Mutating a two-helix minibinder against 8-oxo-dGTP diphosphatase

A glutamate on one strand of the target, 8-oxo-dGTP diphosphatase from Planctomycetota, marked this binding site. It paired with an arginine from a 66-residue minibinder, next to a broad patch of nonpolar side chains. All the structures here were modelled, and the effects on binding were predicted by scoring them, not measured.

Target sequence: MSSVTRIAIAVVERDGRYLVGLRTKQQTLAGKAEFPGGKVEANETFEAAAIRECLEETGLEIEIVSHLDSVEWDYDHGRIALEFILCRVGSQQEPRPPFRWVAGNELPNLDWPDANQTVIQKL

Starting binder: QREEFLRRLRQRMLEEMDEFMEEEMEEALEEGGEDDEDVFDDLARAFANFYALDLVLVRRLLERQQ

Structure prediction before any mutation:
Amino acid sequence: MSSVTRIAIAVVERDGRYLVGLRTKQQTLAGKAEFPGGKVEANETFEAAAIRECLEETGLEIEIVSHLDSVEWDYDHGRIALEFILCRVGSQQEPRPPFRWVAGNELPNLDWPDANQTVIQKL
Amino acid sequence: QREEFLRRLRQRMLEEMDEFMEEEMEEALEEGGEDDEDVFDDLARAFANFYALDLVLVRRLLERQQ
Repeated sequence: MSSVTRIAIAVVERDGRYLVGLRTKQQTLAGKAEFPGGKVEANETFEAAAIRECLEETGLEIEIVSHLDSVEWDYDHGRIALEFILCRVGSQQEPRPPFRWVAGNELPNLDWPDANQTVIQKL
Repeated sequence: QREEFLRRLRQRMLEEMDEFMEEEMEEALEEGGEDDEDVFDDLARAFANFYALDLVLVRRLLERQQ
């Protein structure tokens, strides 16, 4: 067991709105909603990856606010490490499409991967 | 207690992650391939986005209590 997949997710918040885009056609579950983020590179921190990925995907420069959660999990062929990072923007820049600002109360209405499955219904 | 309810929900989400990855990985590999690390990484991010939604919703709920 020599590989670990490290993923950073940037939850970027501004005035009760969140930066959300759509998965591309080159990705699985294309067209589903997603936050900025991606794989953490070798010799890179989760925070650096969140900032880098957000800039690459959306054009926005973000600041780290706090860590929302950290999850590690073993599965048959590897290990997954996820870090969820609350972020904010330093200015009123517009994101590159398909990313846009979505009000927090509208987030559940988007088409997320595995949306409306057993987890949400049990709330 | 809300905190207890949310902890139960998080635990169930973690249990669902294993099934999600197994099912989606098998389907993706049948379509295009081998033991492609890119497919694995991509699916891990997809699940992460769904979990991130729950984290945001929980945070917003707790903030209303101030």

The binder's second helix supplied that arginine, Arg45, which formed salt bridges with target Glu34 and Glu57. Further along, binder Ala48 and Ala52 sat against target Phe84 and its nonpolar neighbours, while the first helix covered target Val71, Trp73 and Val119. Each design was made by mutating the reference, meaning the best binder so far, initially the starting sequence.

Glu16→Arg left predicted affinity about the same. On the first helix, the glutamate had only grazed target Val119, whereas arginine formed a salt bridge with target Asp114. Charge pairs must compete with water, which may explain why this one brought no clear gain.

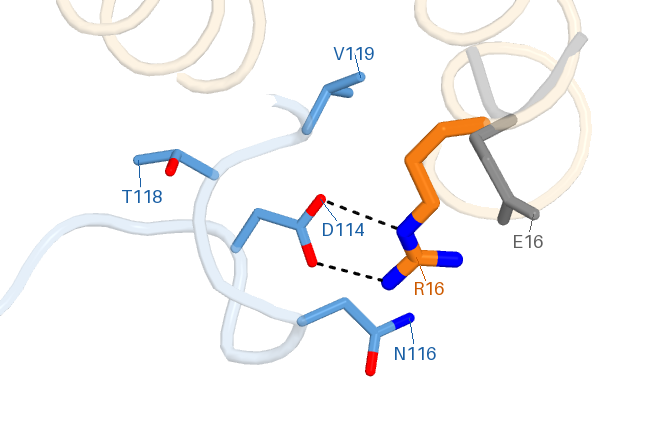
Glu16→Arg, with the old side chain gray, the new one orange, and target Asp114, Asn116, Thr118 and Val119 blue. The close-ups each come from a single predicted structure, whose polar contacts are dashed; a bond that most other predictions lack is treated as absent in the text.

Met13→His also scored level with the reference. Histidine, a turn earlier on that helix, rested against target Val119, which methionine had scarcely reached. The cost of placing a polar ring against valine may have offset the closer fit.

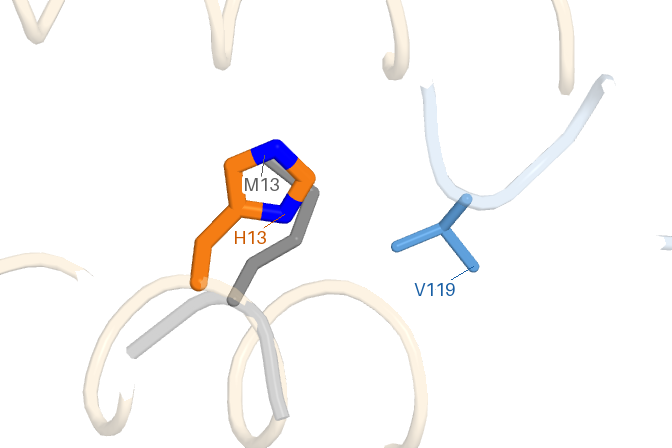
Met13→His beside target Val119.

Asp41→Trp made no clear difference to the score. Near the start of the second helix, aspartate had a hydrogen bond to target Thr5 and a salt bridge with target Lys39. Tryptophan lost both but lay against the lysine, suggesting that those polar links were dispensable or compensated.

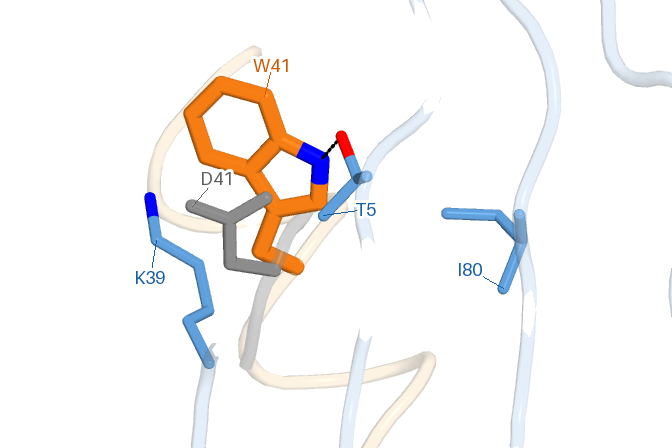
Asp41→Trp with target Thr5, Lys39 and Ile80.

Glu24→Ile + Phe50→Tyr gave a comparable predicted binder. Position 24 went from brushing target Leu29 to having no lasting contact. On the second helix, tyrosine met target Asp114 and Ala115 just as phenylalanine had, with no evident partner for its added hydroxyl.

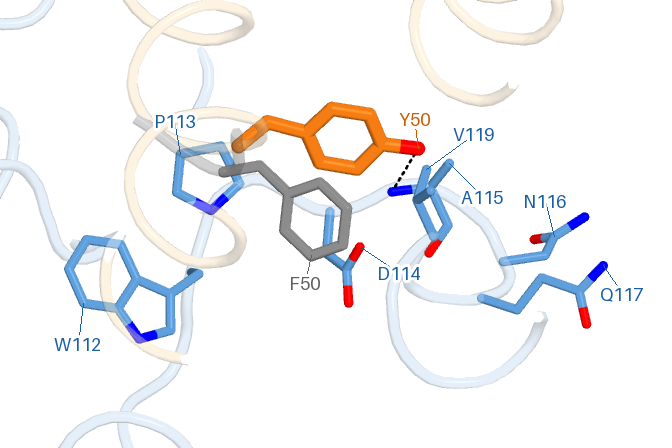
Phe50→Tyr beside the target stretch from Trp112 to Gln117.

With Leu53→Met, predicted affinity held steady. Both side chains reached from the second helix to target Leu107 and Trp112, so this patch seemed to accept either a branched or a flexible nonpolar residue of similar size.

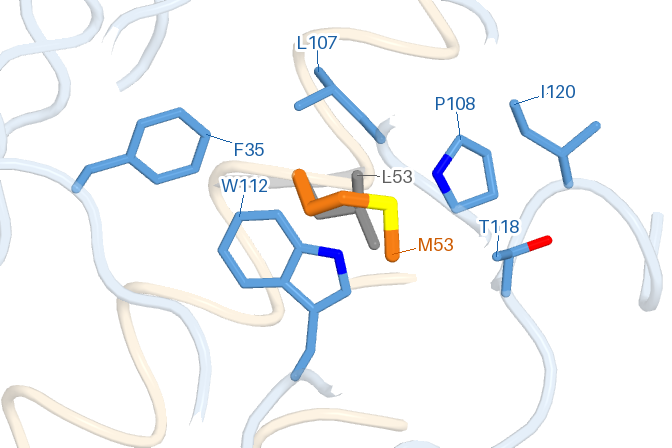
Leu53→Met among target Phe35, Leu107, Pro108 and Trp112.

Asp42→Asn + Leu43→Ala was roughly equivalent by the score. Aspartate had formed a salt bridge with target Arg23 and hydrogen bonds with target Thr28, while asparagine merely touched target Gln26. Alanine gave up leucine's contact with the same threonine. New contacts from binder Glu22 and Met25 to target Tyr75 may have compensated.

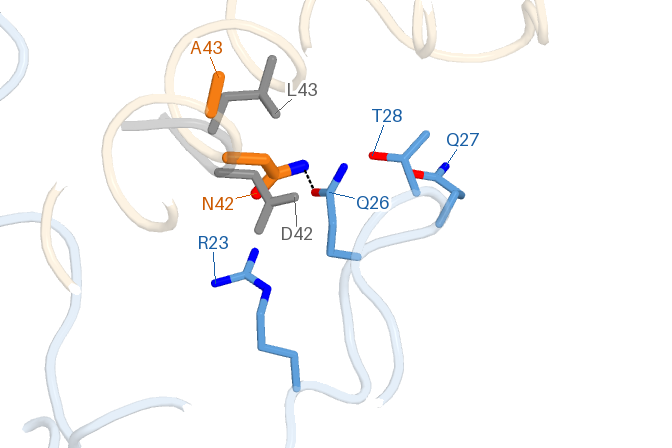
Asp42→Asn + Leu43→Ala with target Arg23, Gln26, Gln27 and Thr28.

Leu43→Ile + Val56→Ile produced no real change in predicted affinity, so the starting sequence remained the reference. Position 43 drew back from target Thr28. Position 56, late in the second helix, kept target Val11 and Tyr18 and added Phe35 and Leu107. The separate effects could not be told apart.

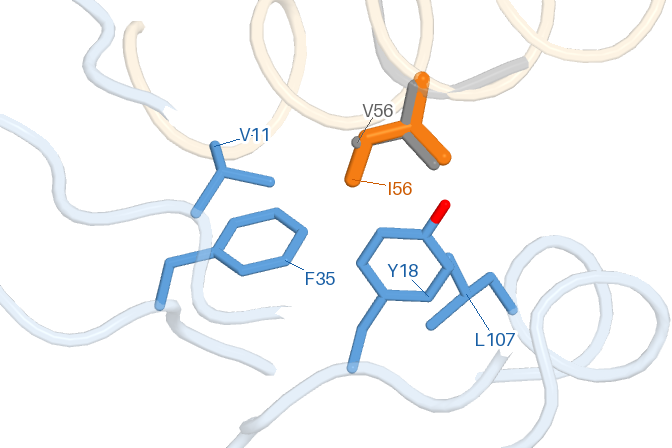
Val56→Ile with target Val11, Tyr18, Phe35 and Leu107.

Phe20→Leu + Asn49→Ser was a better predicted binder and became the reference. On the first helix, leucine retained the contact with target Asp114 but let go of Leu29. On the second, serine stayed against target Glu34 and preserved asparagine's hydrogen bond to the target Phe35 backbone, while withdrawing from Trp112. Smaller side chains may have eased the fit, though neither mutation could be credited alone.

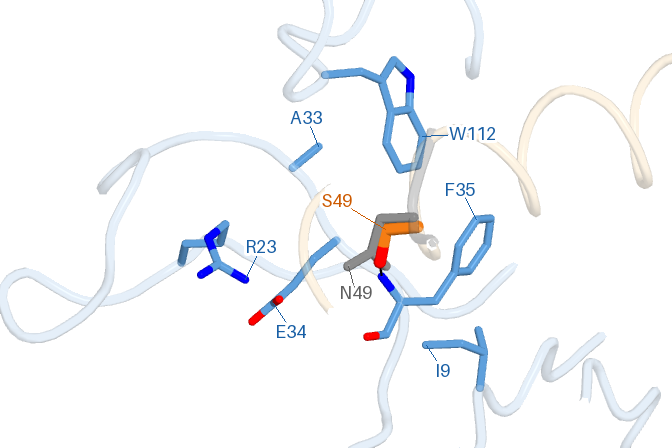
Asn49→Ser with target Glu34, Phe35, Trp112 and their neighbours.

Predicted affinity fell with Met13→Phe + Leu57→Ala. In the new reference, Met13 lay against target Val119, but phenylalanine turned to target Val71 and Leu82. Leu57 had covered target Pro108, Thr118 and Ile120, whereas alanine hardly reached Ile120. Losing that nonpolar cover was a plausible cause, although the bulky ring could also have contributed.

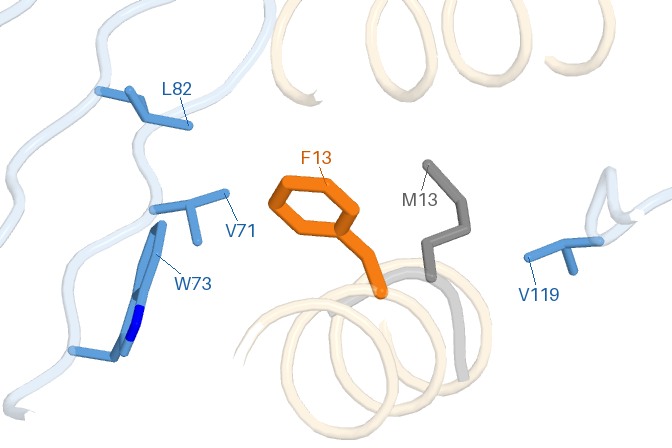
Met13→Phe with target Val71, Trp73, Leu82 and Val119.

Ser49→Asn + Arg60→Glu was inferior by the score. Asparagine regained target Trp112 and kept the backbone hydrogen bond. Near the end of the second helix, position 60 exchanged a contact with target Gly104 for a hydrogen bond to target Tyr18. The result was consistent with a preference for serine at 49, but the accompanying charge reversal left that unproven.

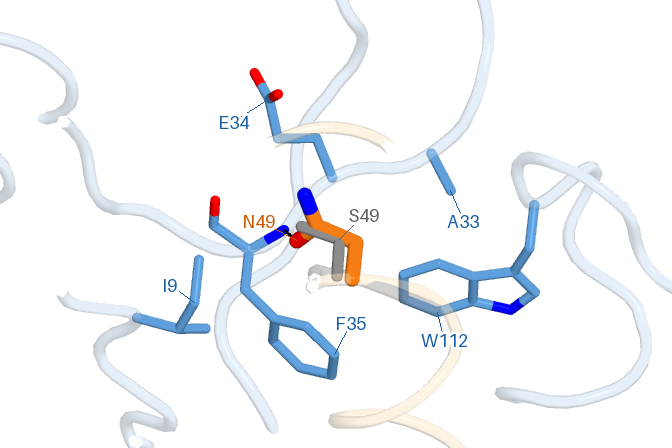
Ser49→Asn with target Ile9, Ala33, Glu34, Phe35 and Trp112.

Glu22→Leu made a poorer predicted binder. It removed a negative charge near target Asp76, which might have relieved repulsion, but leucine found no stable partner. Elsewhere on the first helix, contacts with target Trp73 appeared while binder Glu16 lost its salt bridge to target Lys122. These mixed changes offered no clear explanation.

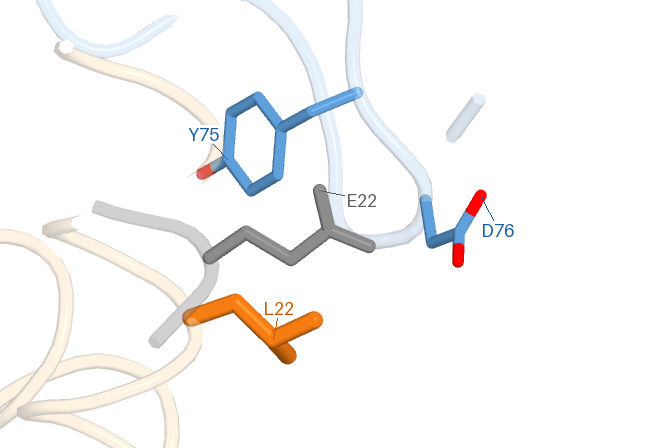
Glu22→Leu near target Tyr75 and Asp76.

With Val58→Leu, predicted affinity rose, and the mutation was carried into the reference. Both residues contacted target Ile120 from the second helix, but binder Met13 now joined in against that isoleucine. The longer leucine probably helped the two helices close around this nonpolar residue.

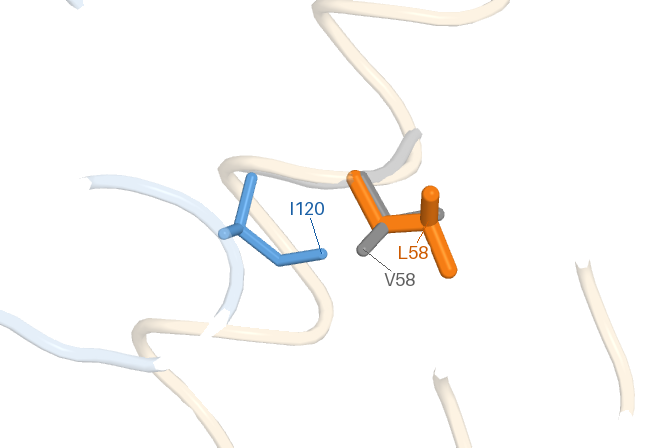
Val58→Leu beside target Ile120.

Ala52→Lys + Arg59→His was far inferior by the score. Alanine had nestled against target Phe35 and Phe84, and arginine had paired with target Glu13. The mutant could not be placed reliably on the target, so its contacts were unknown. Forcing a long, charged lysine into a tight aromatic site was the likelier problem, though losing the arginine may also have mattered.

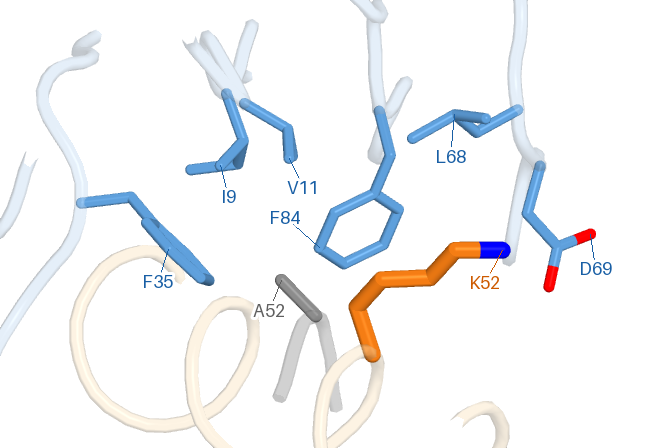
Ala52→Lys with target Phe35, Phe84 and surrounding residues.

Val56→Ile, this time alone, lowered predicted affinity. Valine touched target Tyr18 and Leu107, and isoleucine added Val11 and Phe35, so more contact did not mean a better fit. Crowding was possible, but the earlier neutral pairing with Leu43→Ile suggested that any cost depended on the rest of the binder.

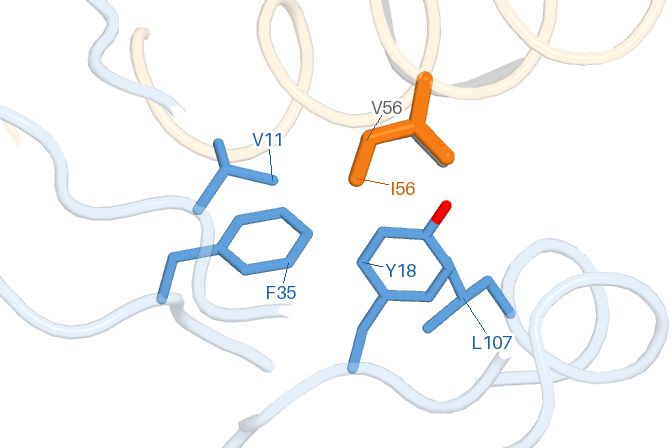
Val56→Ile amid target Val11, Tyr18, Phe35 and Leu107.

Asp41→Asn scored about the same as the reference. The amide kept the hydrogen bond to target Thr5 and lost the salt bridge to target Lys39. As with tryptophan earlier, a negative charge appeared unnecessary here.

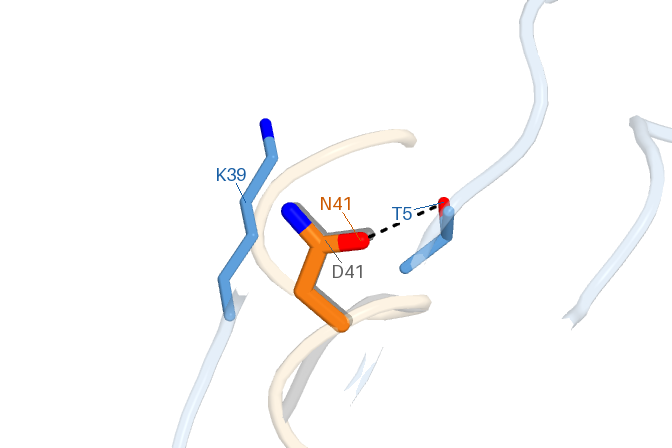
Asp41→Asn with target Thr5 and Lys39.

Asp54→Ser yielded a poorer predicted binder. From the second helix, aspartate had hydrogen-bonded to target Thr118 and to the backbone of Val119 and Ile120. Serine lost all of this and only skimmed target Leu123. A carboxylate can accept several hydrogen bonds at once, and the shorter, neutral serine apparently could not replace it.

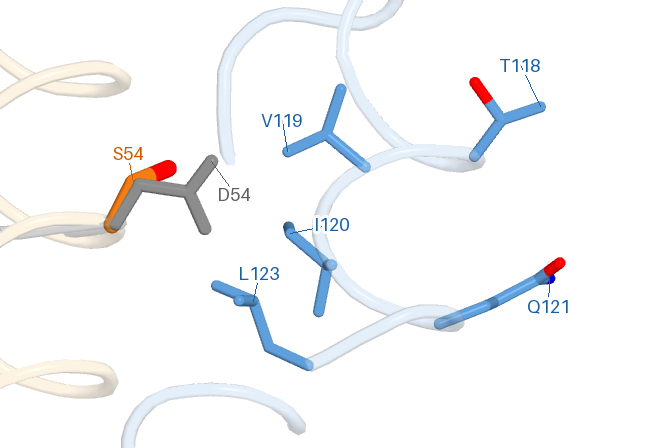
Asp54→Ser with target Thr118, Val119, Ile120, Gln121 and Leu123.

After Ala48→Ser, predicted affinity was essentially unchanged. Serine occupied alanine's place against target Ile9, Leu82 and Phe84, presumably small enough to be tolerated there despite its hydroxyl.

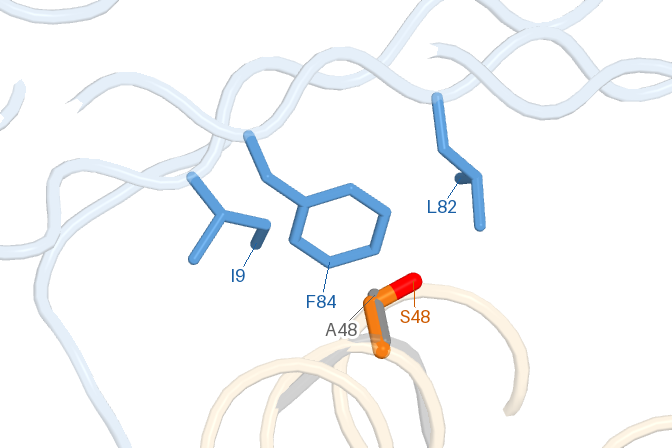
Ala48→Ser with target Ile9, Leu82 and Phe84.

Glu37→Asp was neither superior nor inferior by the score. The shorter acid, early in the second helix, lost a hydrogen bond to target Ser3 and made only glancing contact with Ser3 and His77. That peripheral bond seemed to be worth little.

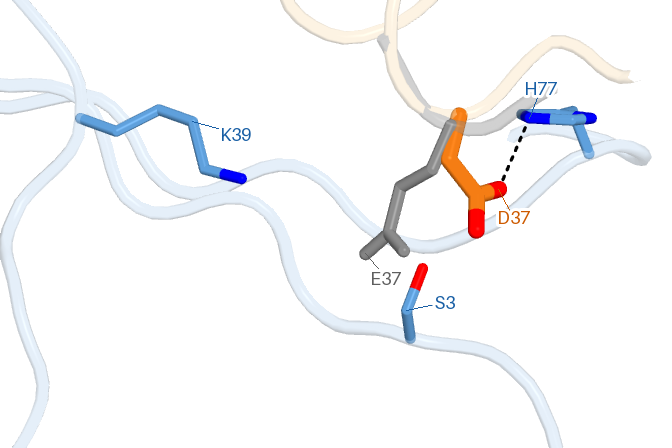
Glu37→Asp near target Ser3, Lys39 and His77.

Phe47→Leu was superior by the score and became the reference. The ring had pressed on target Leu29 and Pro113 from the second helix, whereas leucine only just reached them. Meanwhile, binder Met25 gained a contact with target Tyr75. Less bulk may have let the helices settle more comfortably, but the local contacts alone did not explain the gain.

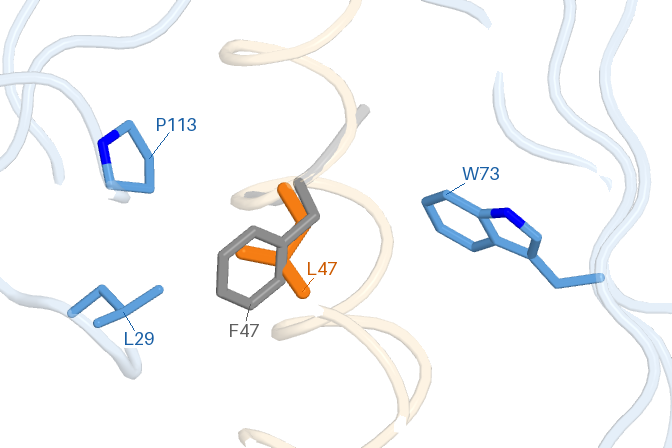
Phe47→Leu with target Leu29, Trp73 and Pro113.

That design was the best overall, carrying Phe20→Leu + Phe47→Leu + Asn49→Ser + Val58→Leu. It was a far better predicted binder than the starting sequence, and its interface was modelled with confidence.

Final binder: QREEFLRRLRQRMLEEMDELMEEEMEEALEEGGEDDEDVFDDLARALASFYALDLVLLRRLLERQQ

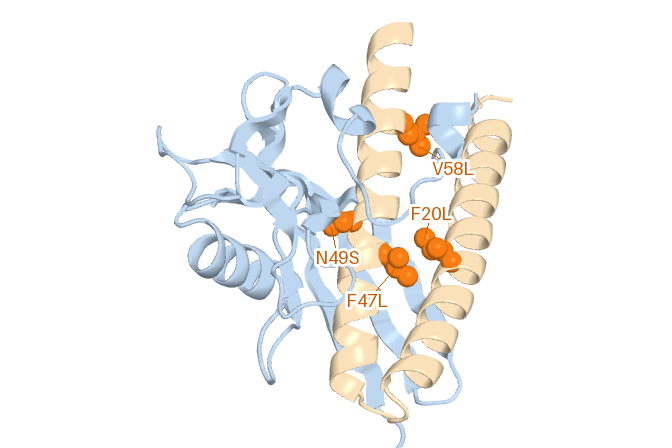
The whole final complex, with the target pale blue, the binder pale orange and the side chains that differ from the start as orange spheres.

Overall, the predictions favored a binder whose second helix combined polar anchors with compact nonpolar packing. Binder Asp54, holding the target segment from Thr118 to Ile120, was the anchor best supported by a single mutation. Binder Arg45 and Tyr51 kept their links to target Glu34 and Asp69, respectively, but were never varied. The favored side chains were small at binder positions 48 and 52, nonpolar at 53 and 57, valine at 56, and leucine at 47 and 58. Leu20 and Ser49 were favored as a pair, and the first helix added nonpolar cover over target Val71, Trp73 and Ile120.

The predictions were indifferent to the charges tried at binder positions 16, 41 and 42. They argued against serine at 54, leucine at 22 and, in the later background, isoleucine at 56. Less directly, paired mutations warned against a long, charged residue at 52 and against trimming Leu57. In the models, this target rewarded side chains that fitted the available space more than those that simply touched more of it.